The starting design was a 65-residue minibinder that laid three helices and an N-terminal loop against a mostly helical surface of chorismate mutase from the Terrabacteria group.

Target: MPRADQRGTNHHTIGRTAVSTATSTASESTNPAGISPGDAAAELDNLREEIDTLDTQLIEMWNRRAELSKRIGQLRMASGGTRLVLDRERAIMSKFRTALGEDGSQVAMLLLRAGRGPL

Starting design: MKLIKDMNEEEFVQVMKRYYPEKYKDELEDPEADEERKKEIRDYLGSQEHEDDLKDWWKELNLGN

Backbone model:
Amino acid sequence: MPRADQRGTNHHTIGRTAVSTATSTASESTNPAGISPGDAAAELDNLREEIDTLDTQLIEMWNRRAELSKRIGQLRMASGGTRLVLDRERAIMSKFRTALGEDGSQVAMLLLRAGRGPL
Amino acid sequence: MKLIKDMNEEEFVQVMKRYYPEKYKDELEDPEADEERKKEIRDYLGSQEHEDDLKDWWKELNLGN
Repeated sequence: MPRADQRGTNHHTIGRTAVSTATSTASESTNPAGISPGDAAAELDNLREEIDTLDTQLIEMWNRRAELSKRIGQLRMASGGTRLVLDRERAIMSKFRTALGEDGSQVAMLLLRAGRGPL
Repeated sequence: MKLIKDMNEEEFVQVMKRYYPEKYKDELEDPEADEERKKEIRDYLGSQEHEDDLKDWWKELNLGN
């Protein structure tokens, strides 16, 4: 994903001054990539669409994981239970912490709770 | 709303002591489930061993291993 740019080209005056100043139109040379305001607006729209798609996928994966966790619990009950240890939850939290940093521990806790959920 | 990264040991232990009863809730509340198994679950969840396991987990999180 080379995401350098997805764009339509339009020009808008932006920046801090819309009127004449020593910094003429100011503003359009202000972005680090040389993108015009119209191109920047189009790129923002494209990135937002990509984020919306990813958010949908995250929600789907979250719900699927929660469903699988509940089914695992049901199978545990049907098989007479499993050993009473914390190893599964510790491994999950470690995995998320390693991948995402300290916020990953919180994400893991929320995922674990989603599979058990308060009613 | 305390985040796990901001908890001390006792706070983490108490949060997880609320999680694990929920994990086993369907088993504990099922009148047809094996009573020896329910006793095993309740005994572990109320035990010092469970608390020690949770404290060990918290220490592992905070050692950065």

The binder's loop lay along the target's Gln106 and Met109, helix 1 met Glu89 and nearby arginines, helix 2 covered Leu84, and helix 3 rested on Leu86, Arg90 and Met93. All structures and binding outcomes here were computed, not measured.

The first variant combined Y19W and R37W. In helix 1, Tyr19 had touched the target's Glu89, Met109, Leu112, Arg113 and Arg116, while Arg37 in helix 2 met Gly81, Thr82 and Leu84. The variant showed reduced predicted binding. The binder shifted, and although Trp37 reached the target's Met77 and Pro118, Trp19 kept only Met109 and Arg113. The larger ring may have fitted the tyrosine's site poorly.

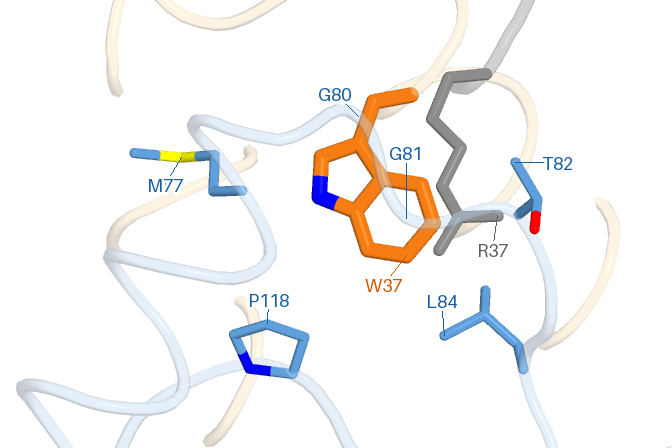
R37W near Met77, Leu84 and Pro118, with the old side chain gray, the new one orange and target residues blue. Here and below, any dashes link polar atoms that lie close in one sampled model; the text follows the consensus of the predictions, so the two can differ.

K23Y and R37E changed that arginine again, along with a helix 1 lysine that formed a salt bridge to the target's Glu89. The binding outlook was likely negative. No reliable pose emerged, but tyrosine could not have supplied the lysine's charge.

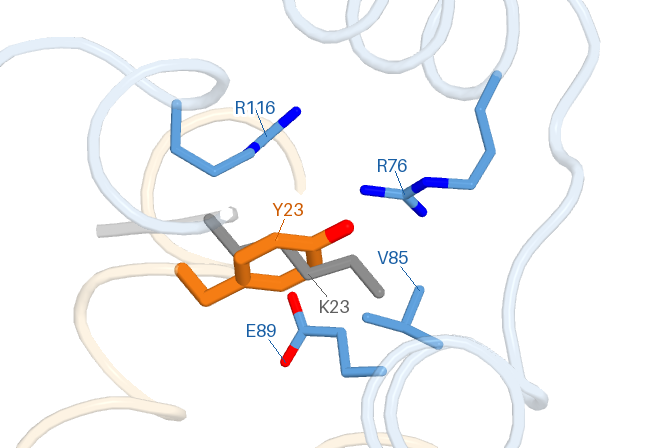
K23Y beside the target's Arg76, Glu89 and Arg116.

E22D shortened a helix 1 side chain that grazed the target's Arg116, and G64N altered a loop residue with no lasting contact. With both, engagement was predicted to be impaired. Asp22 settled against Arg116, and the contacts did not explain the loss.

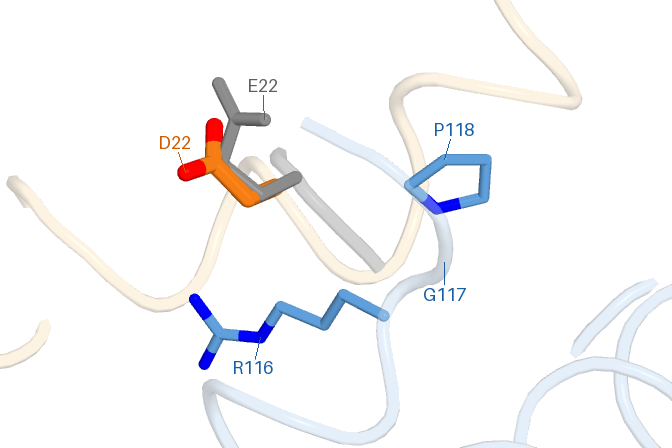
E22D beside the target's Arg116, Gly117 and Pro118.

K23L and K25S replaced the lysine paired with the target's Glu89 and another that lay off the interface. The modelled interaction lost much of its strength, and the binder could not be placed with confidence. As with K23Y, removing the charge facing Glu89 was a plausible cause.

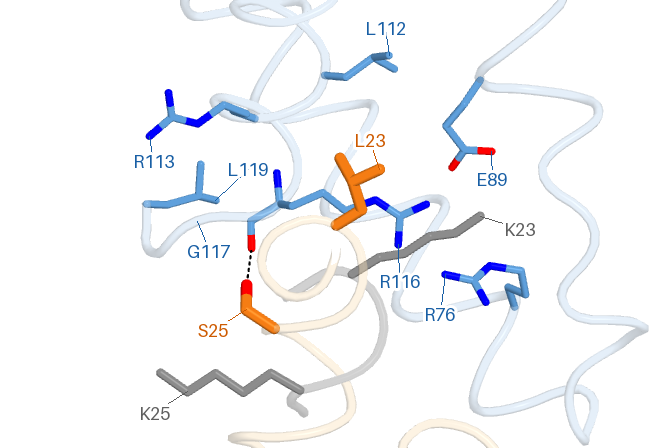
K23L and K25S near the target's Arg76, Glu89 and Arg116.

D30M changed a loop residue that brushed the target's Met77, and W57E a helix 3 tryptophan lying across Leu86, Glu89, Arg90 and Met93. The computed result was a large loss in binding. The pose was uncertain, but a small acid would probably cover this patch poorly and repel Glu89.

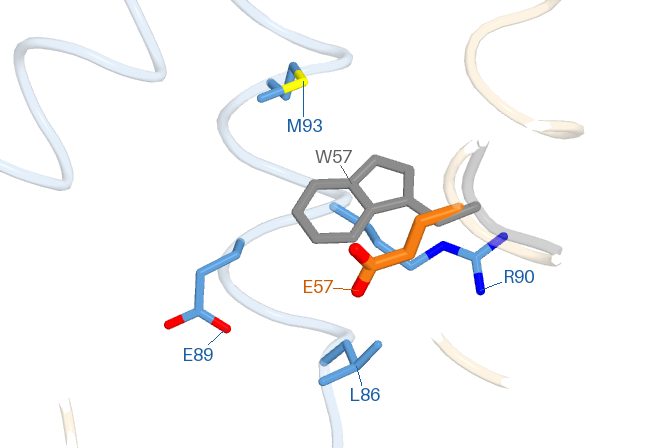
W57E, laid onto the earlier design's pose, with the target's Leu86, Glu89, Arg90 and Met93.

M16W and D30F enlarged Met16, which rested on the target's Met109 from helix 1, and Asp30, near Met77. Set against the working design, still the starting sequence, predicted binding was inferior. Trp16 added the target's Met93 and Leu112, and Phe30 found Gln74 and Ala78. The binder moved, however, so the added bulk may have disturbed the fit elsewhere.

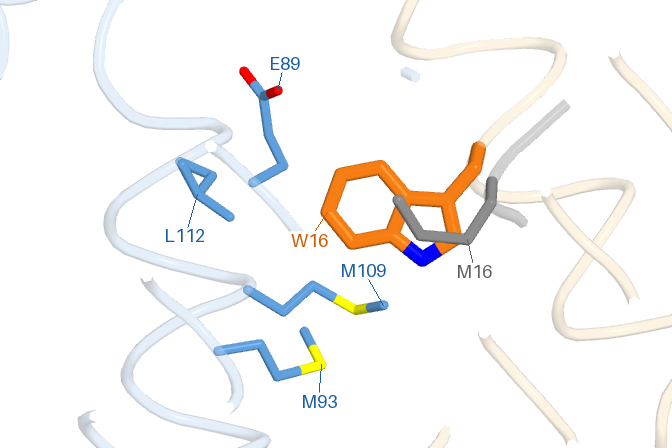
M16W among the target's Met93, Met109 and Leu112.

E22H and Y44M altered the glutamate near the target's Arg116 and a helix 2 tyrosine lying on Leu84. This variant showed sharply reduced predicted binding. Losing the aromatic ring may have mattered, though there was no dependable pose to check.

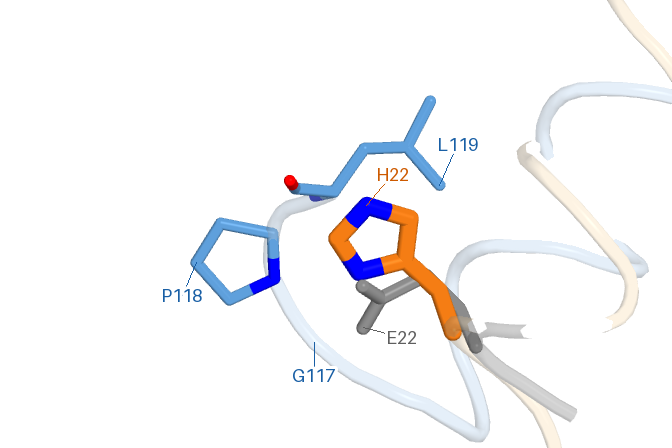
E22H near the target's Gly117, Pro118 and Leu119.

I4T and K5H fell in the N-terminal loop. Ile4 had nestled among the target's Met93, Ser105, Gln106 and Met109, while Lys5 touched Glu102 and paired with Asp103. The predicted outlook for binding was negative. In a shifted pose, Thr4 kept only a backbone hydrogen bond to Gln106 and His5 lacked the salt bridge, and either loss could have been responsible.

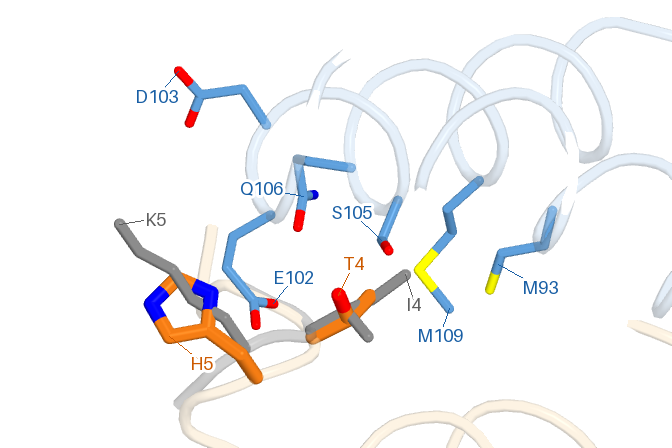
I4T and K5H with the target's Glu102, Asp103, Gln106 and Met109.

I4N replaced the same isoleucine, and E27F a helix 1 glutamate that paired with the target's Arg76 and touched Met77. Engagement was expected to suffer. The binder's position was unresolved, but the mutations presumably cost both nonpolar packing and a charge pair.

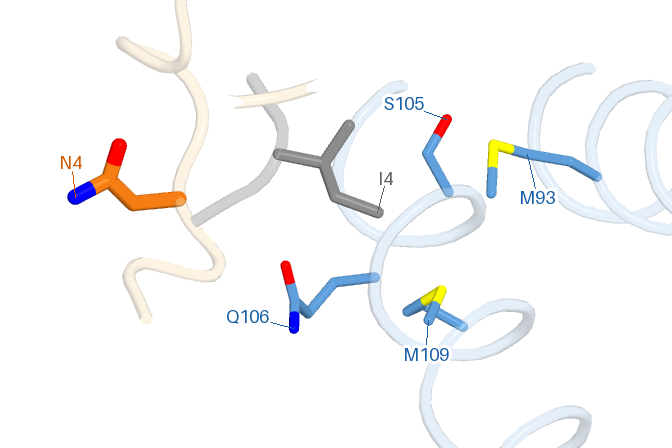
I4N, laid onto the earlier design's pose, with the target's Met93, Gln106 and Met109.

E27Y and W57N removed that partner of the target's Arg76 and the tryptophan over Leu86 and Met93. The interaction was modelled as far weaker, with no trustworthy pose. Together with W57E, this suggested that small polar residues could not stand in for the broad ring.

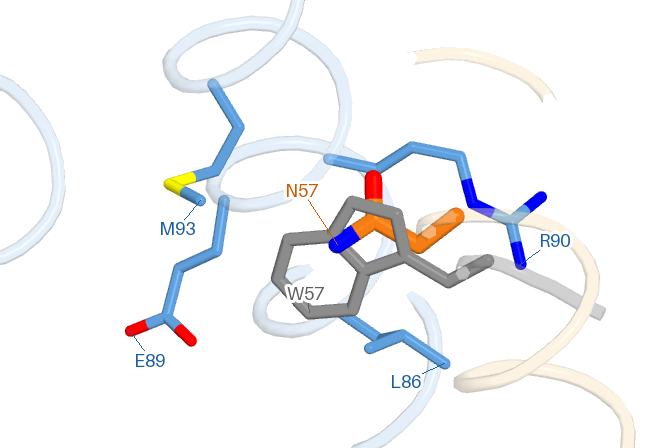
W57N facing the target's Leu86, Glu89, Arg90 and Met93.

P21D in helix 1 and E51D in helix 3 changed residues with no steady hold on the target. The result was a gain in computed binding, and this became the working design. Neither aspartate made a lasting contact, and some contacts elsewhere disappeared, including the hydrogen bond from Arg37 to the target's Thr82. The gain went unexplained, though an effect on the binder's own helices was possible.

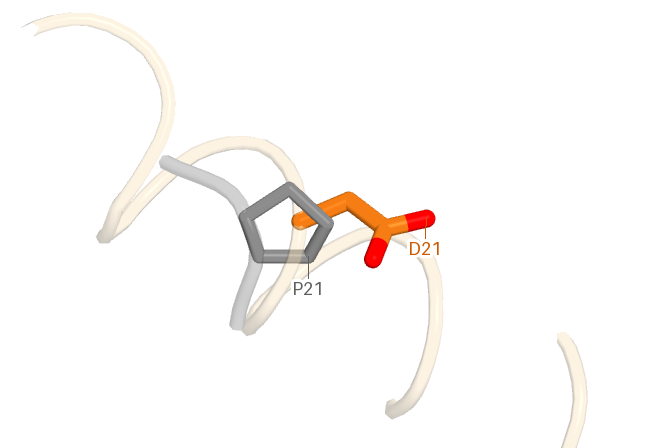
P21D, with no target residue close enough to be drawn.

L3P altered a loop leucine touching the target's Gln106, and Y20R a helix 1 tyrosine that lay on Leu86 and hydrogen-bonded to Glu89. Against the new working design, predicted binding was far inferior. Pro3 only skimmed Gln106, and Arg20 kept Leu86 without engaging Glu89. An opposite charge apparently could not replace a well-placed hydroxyl, although the proline may also have hurt.

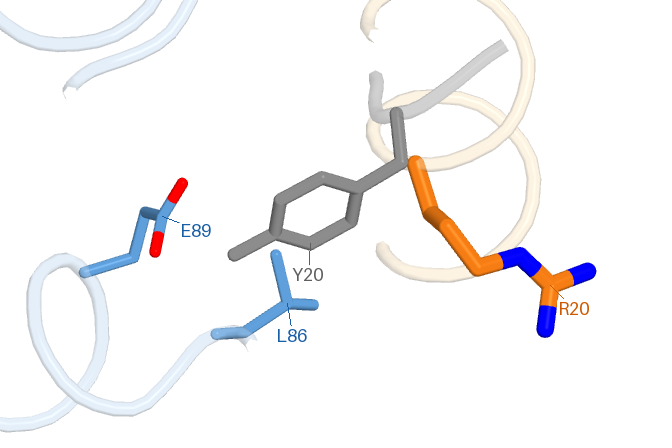
Y20R beside the target's Leu86 and Glu89.

K5V replaced the loop lysine against the target's Glu102, and E60W a helix 3 glutamate paired with Arg90. The variant showed reduced modelled binding. Val5 still touched Glu102, while Trp60 traded the salt bridge for contact with the target's Ser94, probably a poor exchange.

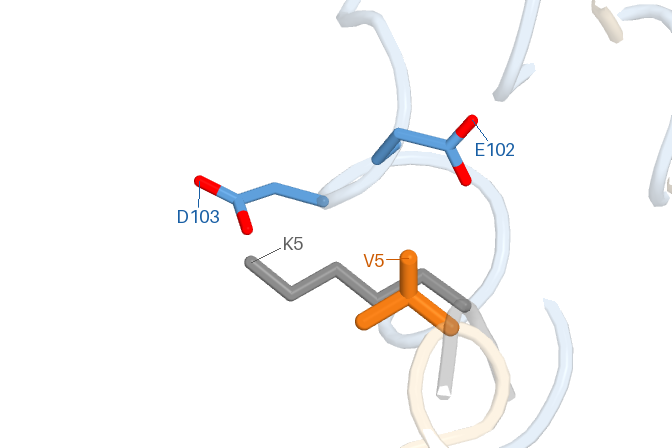
K5V near the target's Glu102 and Asp103.

I4D and E40N changed the isoleucine on the target's Ser105, Gln106 and Met109, and a helix 2 glutamate on Thr82. The binding outlook was likely negative. Asp4 hardly reached Gln106, and Asn40 had no steady partner. Like the threonine and asparagine variants, this pointed to a need for a nonpolar side chain at binder position 4.

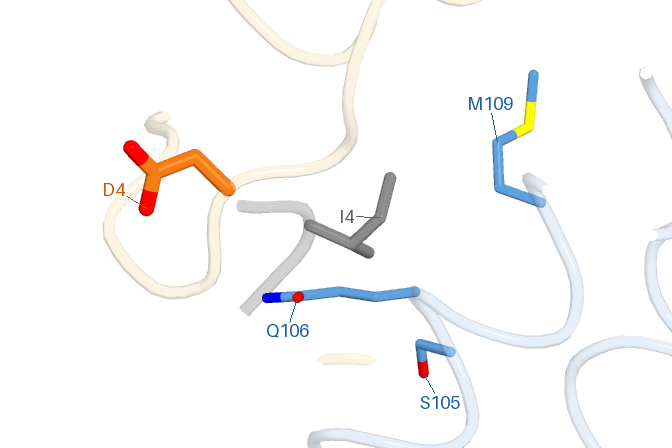
I4D with the target's Ser105, Gln106 and Met109.

E9M altered a helix 1 residue away from the interface, and R37G removed a side chain then hydrogen-bonded to the backbone of the target's Gly81. Engagement was predicted to be enhanced, and both mutations joined the working design. The Gly37 backbone bonded to the target's Arg76, Tyr24 also reached Arg76, and Tyr19 gained hydrogen bonds to Glu89 and the Leu112 backbone. Unlike tryptophan or glutamate, glycine may have made room for Arg76, although its effect was not separated from that of E9M.

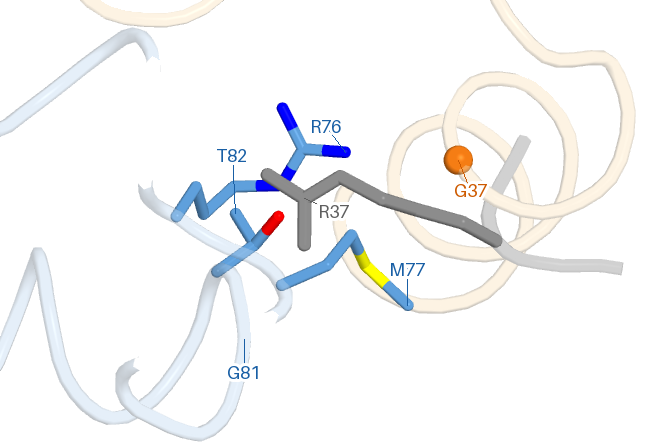
R37G near the target's Arg76, Met77, Gly81 and Thr82.

Y20F removed the hydroxyl bonded to the target's Glu89, and D26H changed a helix 1 residue by then without a steady contact. The computed interaction was much weaker than the working design's. Phe20 lay against Leu86 and Glu89 without the hydrogen bond, and His26 reached the target's Gly117 and Pro118. As with Y20R, the missing hydroxyl seemed the likeliest cause.

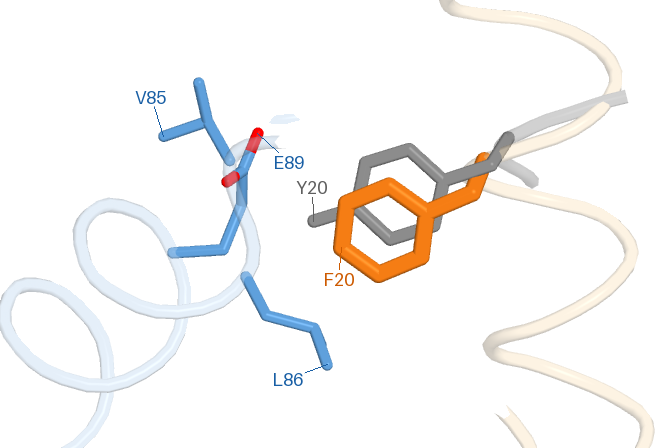
Y20F beside the target's Val85, Leu86 and Glu89.

Y44Q and L45I sat together in helix 2, where Tyr44 now covered the target's Thr82, Arg83 and Leu86, and Leu45 grazed Thr82. The result was a large predicted loss in binding. Gln44 touched the target's Leu84 instead, and Ile45 only brushed it. Read alongside Y44M, this suggested that a flexible chain could not replace the ring's flat surface.

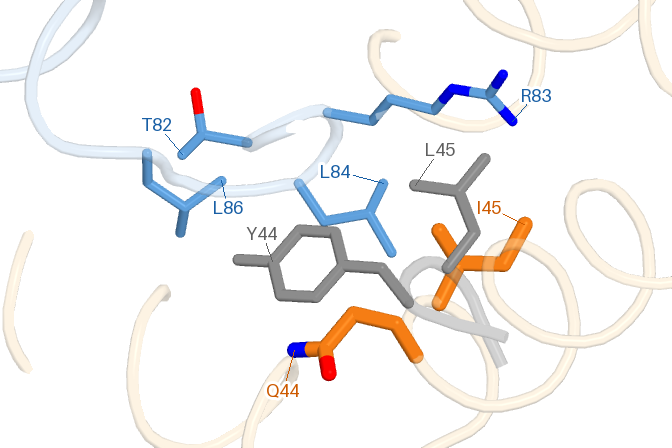
Y44Q and L45I with the target's Thr82, Arg83, Leu84 and Leu86.

The best design overall carried E9M, P21D, R37G and E51D. It was predicted to bind far better than the start, with a confidently modelled interface.

Final design: MKLIKDMNMEEFVQVMKRYYDEKYKDELEDPEADEEGKKEIRDYLGSQEHDDDLKDWWKELNLGN

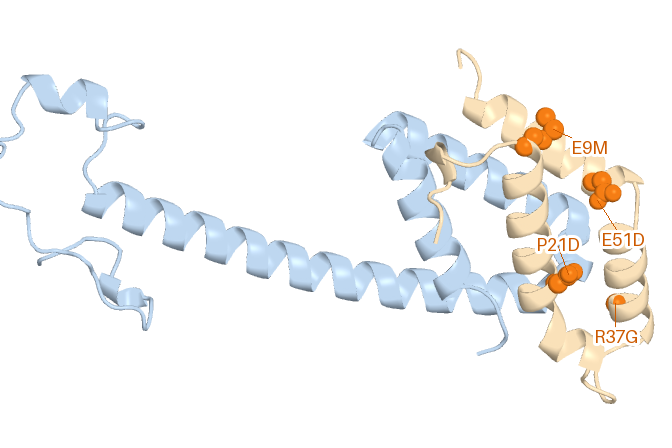
The final complex, with the target pale blue, the binder pale orange and the side chains that differ from the start as orange spheres.

The predictions favored a binder with nonpolar Ile4 against the target's Gln106 and Met109, aromatic Tyr44 over Thr82, Arg83 and Leu86, and Trp57 across Leu86 and Met93. Around the target's Glu89, they favored hydrogen bonds from Tyr19 and Tyr20 and a positive charge from Lys23. Binder acids met the target's arginines, with Glu27 and Glu40 at Arg76, Glu49 and Asp53 at Arg83, Glu60 at Arg90 and Glu22 at Arg116.

Because mutations came in pairs, each position's role remained an inference. The modelled gains came with glycine at binder position 37 and changes outside the interface. The predictions argued against polar residues at position 4, tryptophan at 16 or 19, and giving up the hydroxyl at 20, the charges at 23, 27 and 60, or the rings at 44 and 57.